Scientist: The target is a CENP-V/GFA domain-containing protein: MTESLTPHLTRCHCGAVQARVLLPNAISAQRCNCSMCNSVGFVHVIVPAHRFELIQGEQDLTTYTFNTGVAKHTFCKHCGVKPFYTPRSNPDGFSVNLHCLTIQPAQVTIEDFDGQNWEANAGALKHLSE

The starting minibinder is: GHNRRFGGQEVSLDDYLRYLEDIYDRLDPEQALQVIRDERTQYFRINPNATRAERRRFRREARRLIRELRRRVRAQRRRQQ

Modelled complex:
Amino acid sequence: MTESLTPHLTRCHCGAVQARVLLPNAISAQRCNCSMCNSVGFVHVIVPAHRFELIQGEQDLTTYTFNTGVAKHTFCKHCGVKPFYTPRSNPDGFSVNLHCLTIQPAQVTIEDFDGQNWEANAGALKHLSE
Amino acid sequence: GHNRRFGGQEVSLDDYLRYLEDIYDRLDPEQALQVIRDERTQYFRINPNATRAERRRFRREARRLIRELRRRVRAQRRRQQ
Repeated sequence: MTESLTPHLTRCHCGAVQARVLLPNAISAQRCNCSMCNSVGFVHVIVPAHRFELIQGEQDLTTYTFNTGVAKHTFCKHCGVKPFYTPRSNPDGFSVNLHCLTIQPAQVTIEDFDGQNWEANAGALKHLSE
Repeated sequence: GHNRRFGGQEVSLDDYLRYLEDIYDRLDPEQALQVIRDERTQYFRINPNATRAERRRFRREARRLIRELRRRVRAQRRRQQ
């Protein structure tokens, strides 16, 4: 049962940072309860690197890291919006902000993910960047 | 090789055109024009095995969208002056 992939555009508010992402028609997105995700209002669409391409704005990104530094939180330096970043769970892939997609896939299920119990739960996300 | 961005993942012409139409419908005309101009140059890199007929259809449809967006941008600027 091969799913077809279609392109979607994620962008910051001002448009300086834009990326194309290939997504199936039905996706599962993860809402994480950690302080960073709550502060930003980020809902995760995790994809492998081969489904993601930065179109423009590499020089307009600013990066925030903390704790282990594994996660690379990238924001538009002009408008502050976070259209995607390199998540701790999938450092060889990308997490795309569901709310920054110009058009979402037709079927989106948002699931709660307990990021406050990282060690117990992060393994469940690994397959999403494979 | 070295220039691959999607790891060789091709996107059908119909899906790519739908993507451009979605951009056309959803973004402010100036932003849509900028995005579609950029995406026009990327289709052939993403789809190196596109047929001559597919390439002609893509160019025709992208040009149609860009032409219409230029008209909308001009009308929008007159309304704002």

All structures and binding outcomes here are computed predictions, untested by experiment.

The first trial changes binder Asp15 to Phe and Gln31 to Arg. Does binding drop?

Colleague: Yes, predicted binding drops. Asp15, in helix 1, originally rests against target Thr6, and Gln31, in helix 2, hydrogen-bonds to target Arg11. The variant cannot be placed reliably, though Arg31 might repel that arginine.

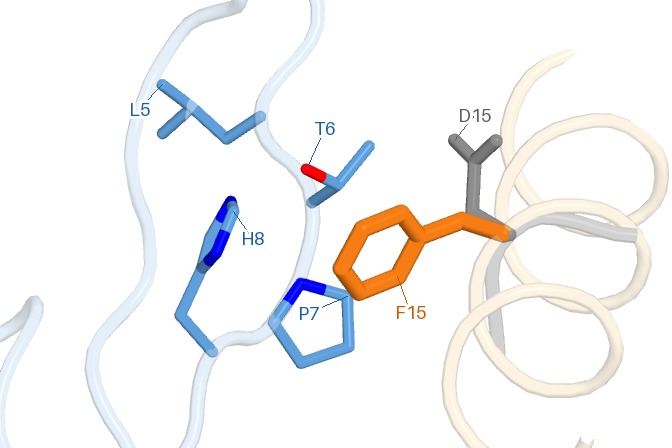
Asp15 to Phe, overlaid on the earlier pose near target Thr6, with the old side chain gray, the new orange and target residues blue. Dashes in these pictures mark polar contacts in a single prediction; the description keeps to bonds found in a majority of the models.

Scientist: Which way does binding move with Gln31 to Trp and Ile46 to Glu?

Colleague: Downward, in the prediction. These helix 2 mutations risk the hydrogen bond to target Arg11 and Ile46's packing against target Arg20. The new contacts are uncertain.

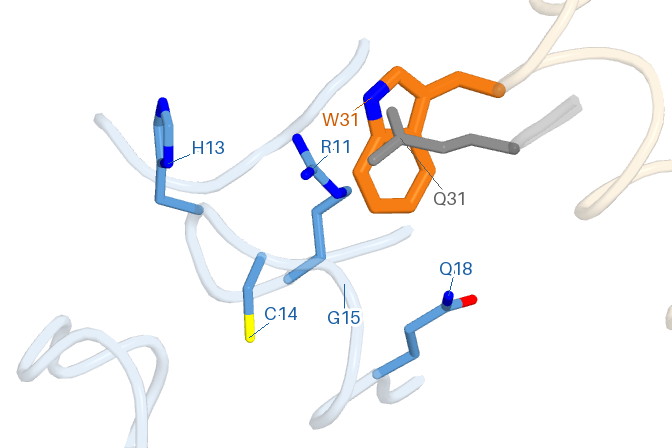
Gln31 to Trp near target Arg11 and Cys14.

Scientist: True or false: Asp15 to Asn with Glu39 to Trp changes binding very little.

Colleague: False; modelled binding deteriorates. No dependable arrangement emerges, but tryptophan cannot replace Glu39's salt bridge from helix 2 to target Arg20. Asn15 may also contribute.

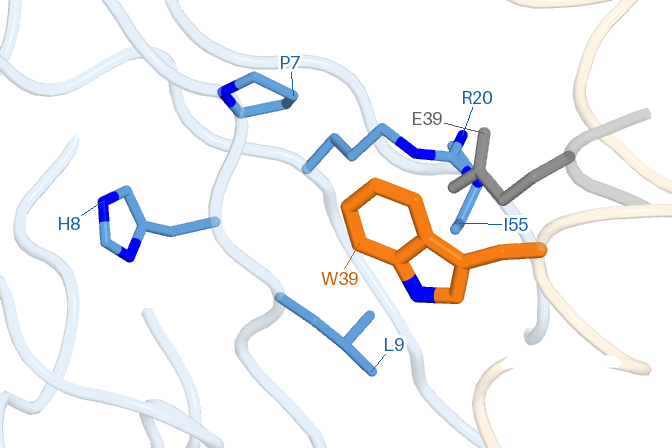
Glu39 to Trp near target Arg20 and Ile55.

Scientist: Do Val11 to Tyr and Val35 to Tyr make a stronger or weaker binder?

Colleague: A weaker one, as predicted. Loop residue Val11 nestles against target Pro7 and Leu22, while Val35 in helix 2 grazes target Leu9 and Gln18. Tyrosines may be too bulky, though their placement is unresolved.

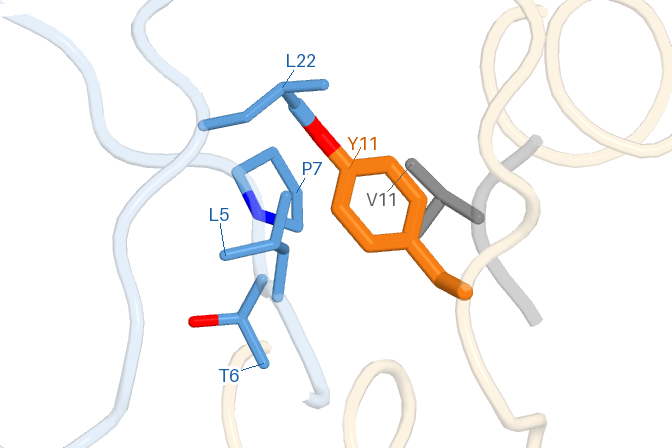
Val11 to Tyr near target Pro7 and Leu22.

Scientist: Are Arg5 to His and Tyr19 to Phe worth keeping?

Colleague: No, predicted binding declines. Loop residue Arg5 lies against target Glu53, and Tyr19 in helix 1 covers target Pro7, His8 and Leu9. Losing the charge or hydroxyl could matter, but the variant's geometry is unclear.

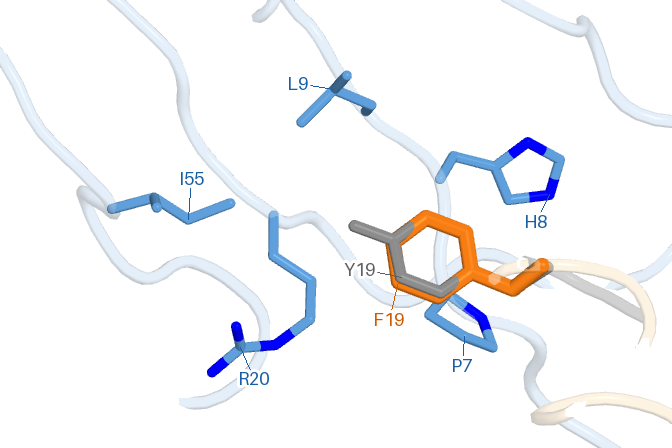
Tyr19 to Phe near target Pro7, His8 and Leu9.

Scientist: Does binding fall with Phe6 to Glu and Val11 to Tyr?

Colleague: Yes, computed binding falls, leaving no trustworthy placement. Loop residue Phe6 originally contacts target Arg20, Leu22 and Arg51 through Glu53. A carboxylate probably replaces that ring poorly, although Tyr11 is also suspect.

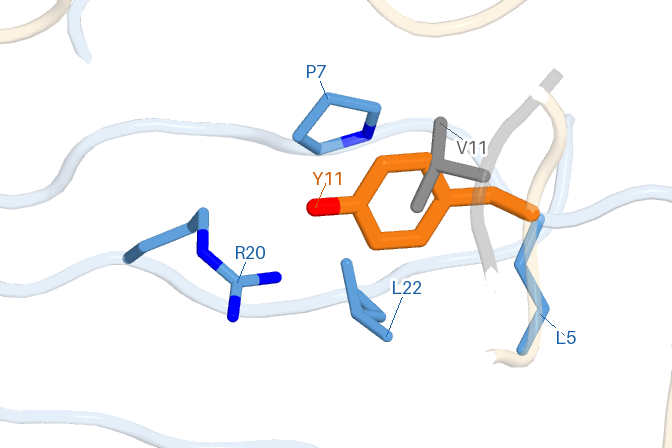
Val11 to Tyr near target Pro7, Arg20 and Leu22.

Scientist: What direction does binding take with Phe6 to Asp and Tyr19 to Leu?

Colleague: It is predicted to deteriorate. Both positions lose broadly contacting aromatic rings, a plausible cost, though the replacements cannot be located with confidence.

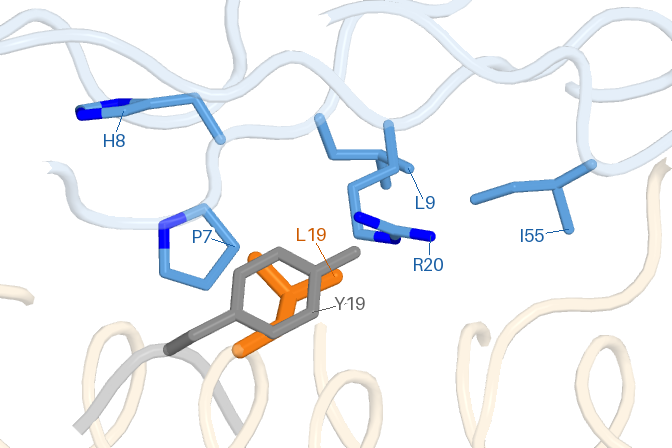
Tyr19 to Leu near target Pro7, His8 and Leu9.

Scientist: True or false: His2 to Tyr with Arg5 to His makes little difference.

Colleague: False; predicted binding improves, and this becomes the reference. Loop residue His2 has no steady partner, whereas Tyr2 meets target Phe52, Leu54, Glu58, Leu61, Phe84 and Phe94. That largely hydrophobic patch should suit an aromatic ring. His5 only brushes target Glu53, but neither mutation is tested alone.

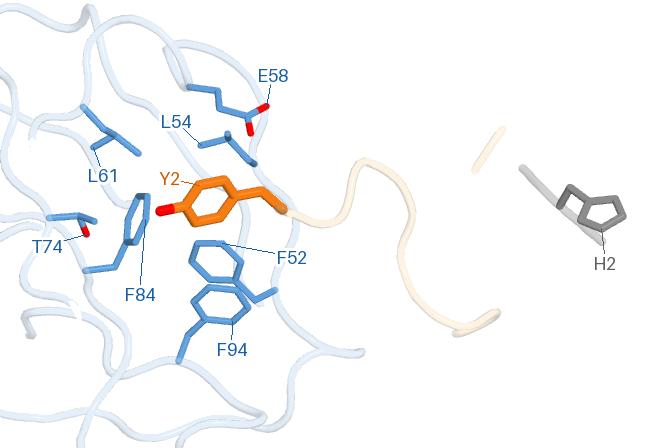
His2 to Tyr near target Leu54, Phe84 and Phe94, with the old binder overlaid on the new pose.

Scientist: Stronger or weaker with His5 to Asn and Asp15 to Ala?

Colleague: Neither; modelled binding is about equal, so the reference stays. Asn5 also skims target Glu53, while Ala15 trades packing against target Thr6 for faint contact with target Leu5 through Pro7.

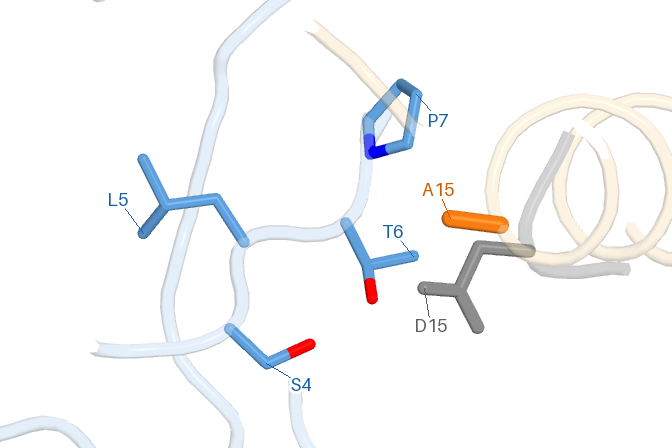
Asp15 to Ala near target Leu5, Thr6 and Pro7.

Scientist: Would Arg4 to His and Tyr16 to Asp be worth adopting?

Colleague: No, predicted binding declines sharply. Loop residue Arg4 and helix 1 residue Tyr16 only graze target Glu53 and Arg20, respectively, and the variant's position is uncertain. Contacts don't explain so large a loss.

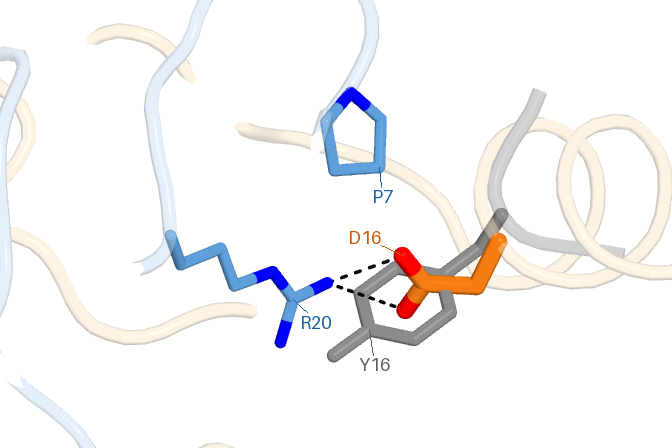
Tyr16 to Asp near target Pro7 and Arg20.

Scientist: Judge Phe6 to Pro with Gln31 to Met: does binding drop?

Colleague: Yes, steeply in the prediction, with no reliable docking. Proline removes the aromatic ring and constrains the loop, while methionine is unlikely to preserve Gln31's hydrogen bonds to target Arg11 and the Cys14 backbone.

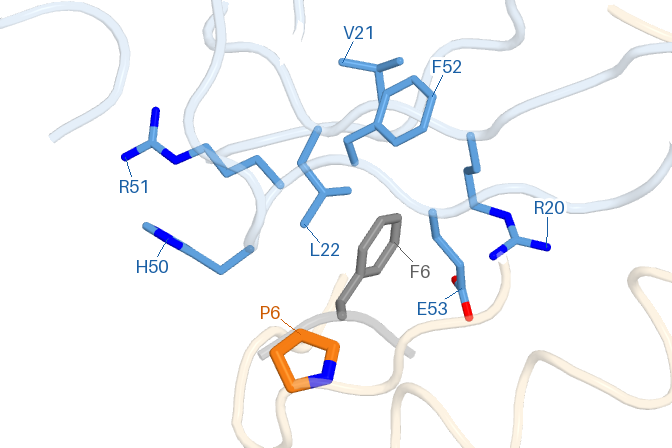
Phe6 to Pro, overlaid on the earlier pose near target Leu22 and Phe52.

Scientist: Which way with Gly7 to Asp and Asp38 to Ala?

Colleague: Downward for computed binding. Loop residue Gly7's backbone hydrogen bond to target His50 gives way to slight contact, perhaps because it needs glycine's flexibility. In helix 2, position 38 shifts from grazing target Gln56 to grazing Ile55. Binder Gln34 loses its bond to target Gln18, although Tyr2 gains a backbone bond to target Leu54.

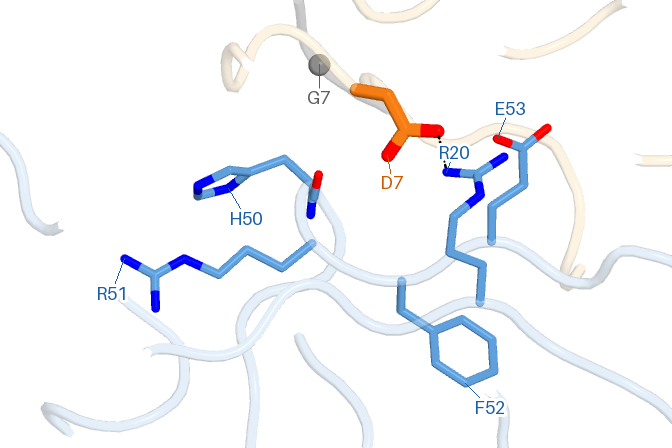
Gly7 to Asp near target His50.

Scientist: True or false: Glu10 to Pro with Asp38 to Tyr hardly alters binding.

Colleague: False; modelled binding improves, giving a new reference. Tyr38 reaches farther than aspartate, hydrogen-bonding to target Glu53 and lying against target Ile55, which may explain the gain. Loop position 10 has no steady contact either way, but proline could reshape the loop. Binder Phe6 loses target Leu22, Arg51 and Phe52.

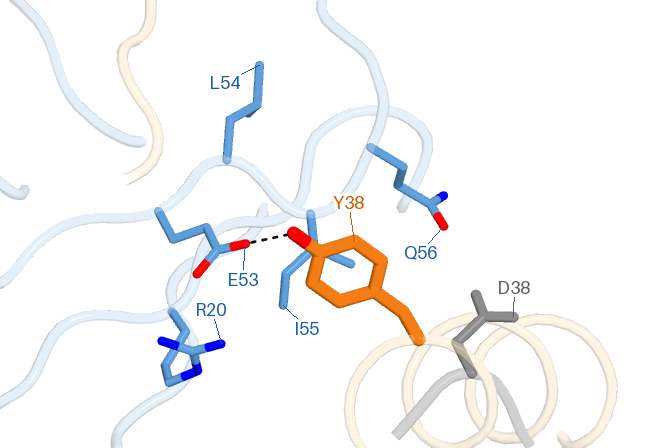
Asp38 to Tyr near target Glu53 and Ile55.

Scientist: Is the binder stronger or weaker after reverting Tyr2 to His and His5 to Arg?

Colleague: Neither; predicted binding is similar, and the reference stands. His2 leaves the hydrophobic patch, and position 5 swaps target His50 for a glancing contact with target Thr2. Contacts don't explain the tie, but the patch seems dispensable here.

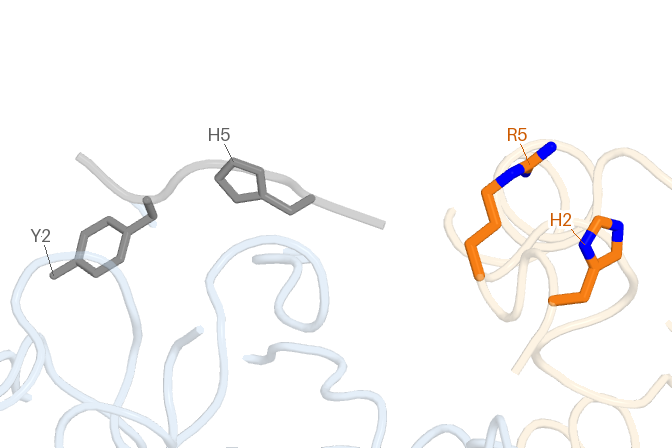
Tyr2 to His and His5 to Arg, with the old binder overlaid on the new pose and no target residue near enough to draw.

Scientist: Are Asp22 to Val and Tyr38 to Leu worth keeping?

Colleague: No, expected binding declines. Val22 in helix 1 retains aspartate's contact with target Ile103. Leu38 meets target Ile55 and Gln56 but cannot hydrogen-bond to target Glu53, a possible cause.

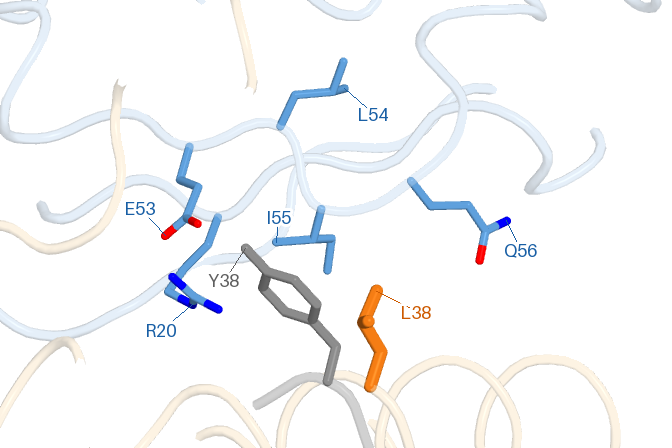
Tyr38 to Leu near target Glu53, Ile55 and Gln56.

Scientist: Does binding drop with Asp15 to Ala and Gln34 to Arg?

Colleague: No, predicted binding climbs, and both join the reference. Ala15 again skims target Leu5 through Pro7, and Arg34 in helix 2 grazes target Gln56, as glutamine does. Binder Pro10 now meets target Thr2, Glu3 and Ser4, so the benefit may be indirect.

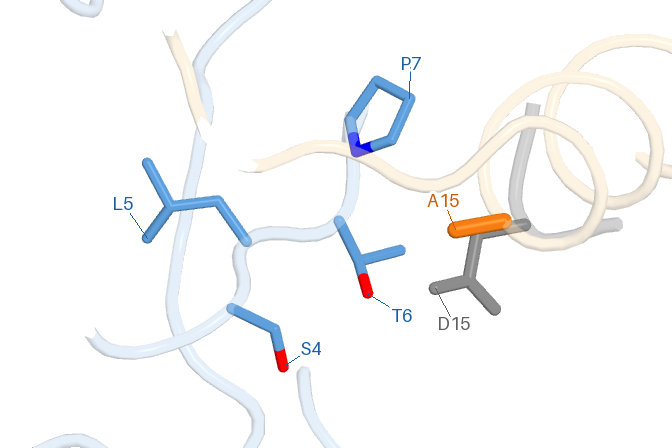
Asp15 to Ala near target Ser4 through Pro7.

Scientist: Which direction for His5 to Lys with Arg26 to Phe?

Colleague: Downward, as modelled. Position 5 still brushes target His50, while Phe26 in helix 1 keeps target Ile103 and adds Thr102. These contacts leave the decline unexplained.

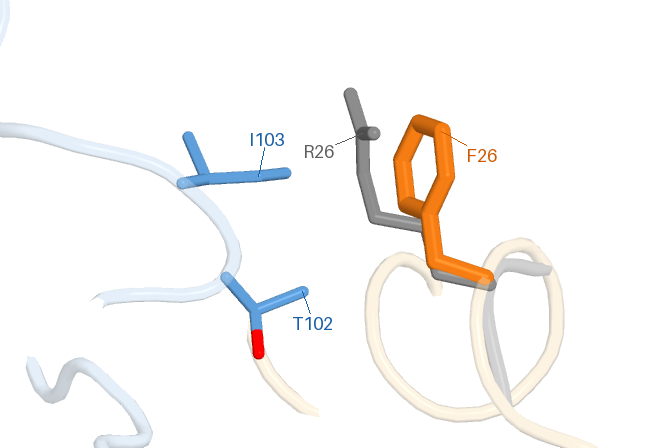
Arg26 to Phe near target Thr102 and Ile103.

Scientist: True or false: Leu27 to Gln with Gln42 to Ala changes little.

Colleague: False; predicted binding improves, and both are kept. Between the helices, Leu27 rests against target Leu9 and Arg11. Gln27 hydrogen-bonds to target Arg11 and Gln18, suggesting that an amide suits this polar spot. Ala42 in helix 2 only grazes target Arg20, but its smaller size may help binder Val35 and Glu39 reach target Ile55. Binder Pro10 loses some contacts.

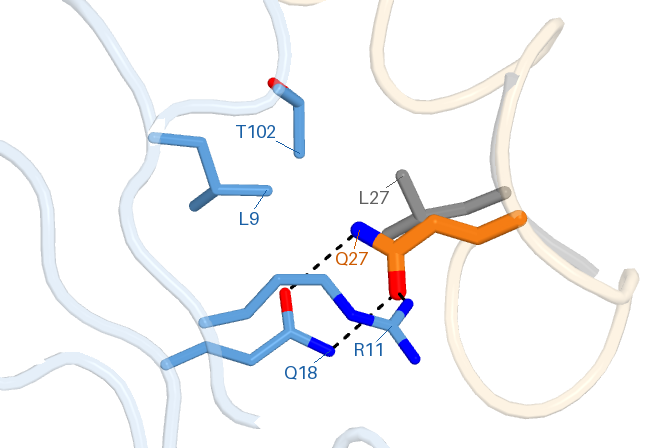
Leu27 to Gln near target Arg11 and Gln18.

Scientist: Which design is best overall?

Colleague: This last one, predicted to bind far better than the start, with a confidently modelled interface: GYNRHFGGQPVSLDAYLRYLEDIYDRQDPEQALRVIRYERTAYFRINPNATRAERRRFRREARRLIRELRRRVRAQRRRQQ

It carries Tyr2, His5, Pro10, Ala15, Gln27, Arg34, Tyr38 and Ala42.

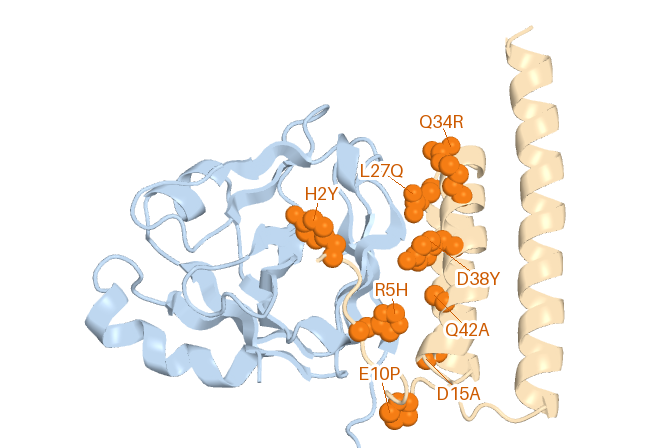
The final complex, with the target pale blue, the binder pale orange and changed side chains as orange spheres.

Scientist: What does this target want from a binder?

Colleague: The predictions favor aromatic packing combined with hydrogen bonds. Binder Tyr19 covers target Pro7 through Leu9, and compact, hydrophobic Val11 meets target Pro7 and Leu22. Binder Tyr38 offers a ring to target Ile55 and a hydrogen bond to target Glu53. Amides at binder positions 27 and 31 engage target Arg11, Gln18 and the Cys14 backbone, while binder Glu39 and Arg45 form salt bridges with target Arg20 and Glu53, respectively. Binder Tyr2 fills a hydrophobic patch but appears optional.

Because the mutations come in pairs, the cautions are tentative. The predictions disfavor stripping the binder's rings from positions 6, 16, 19 or 38, enlarging Val11, or replacing Gly7, Gln31 or Glu39.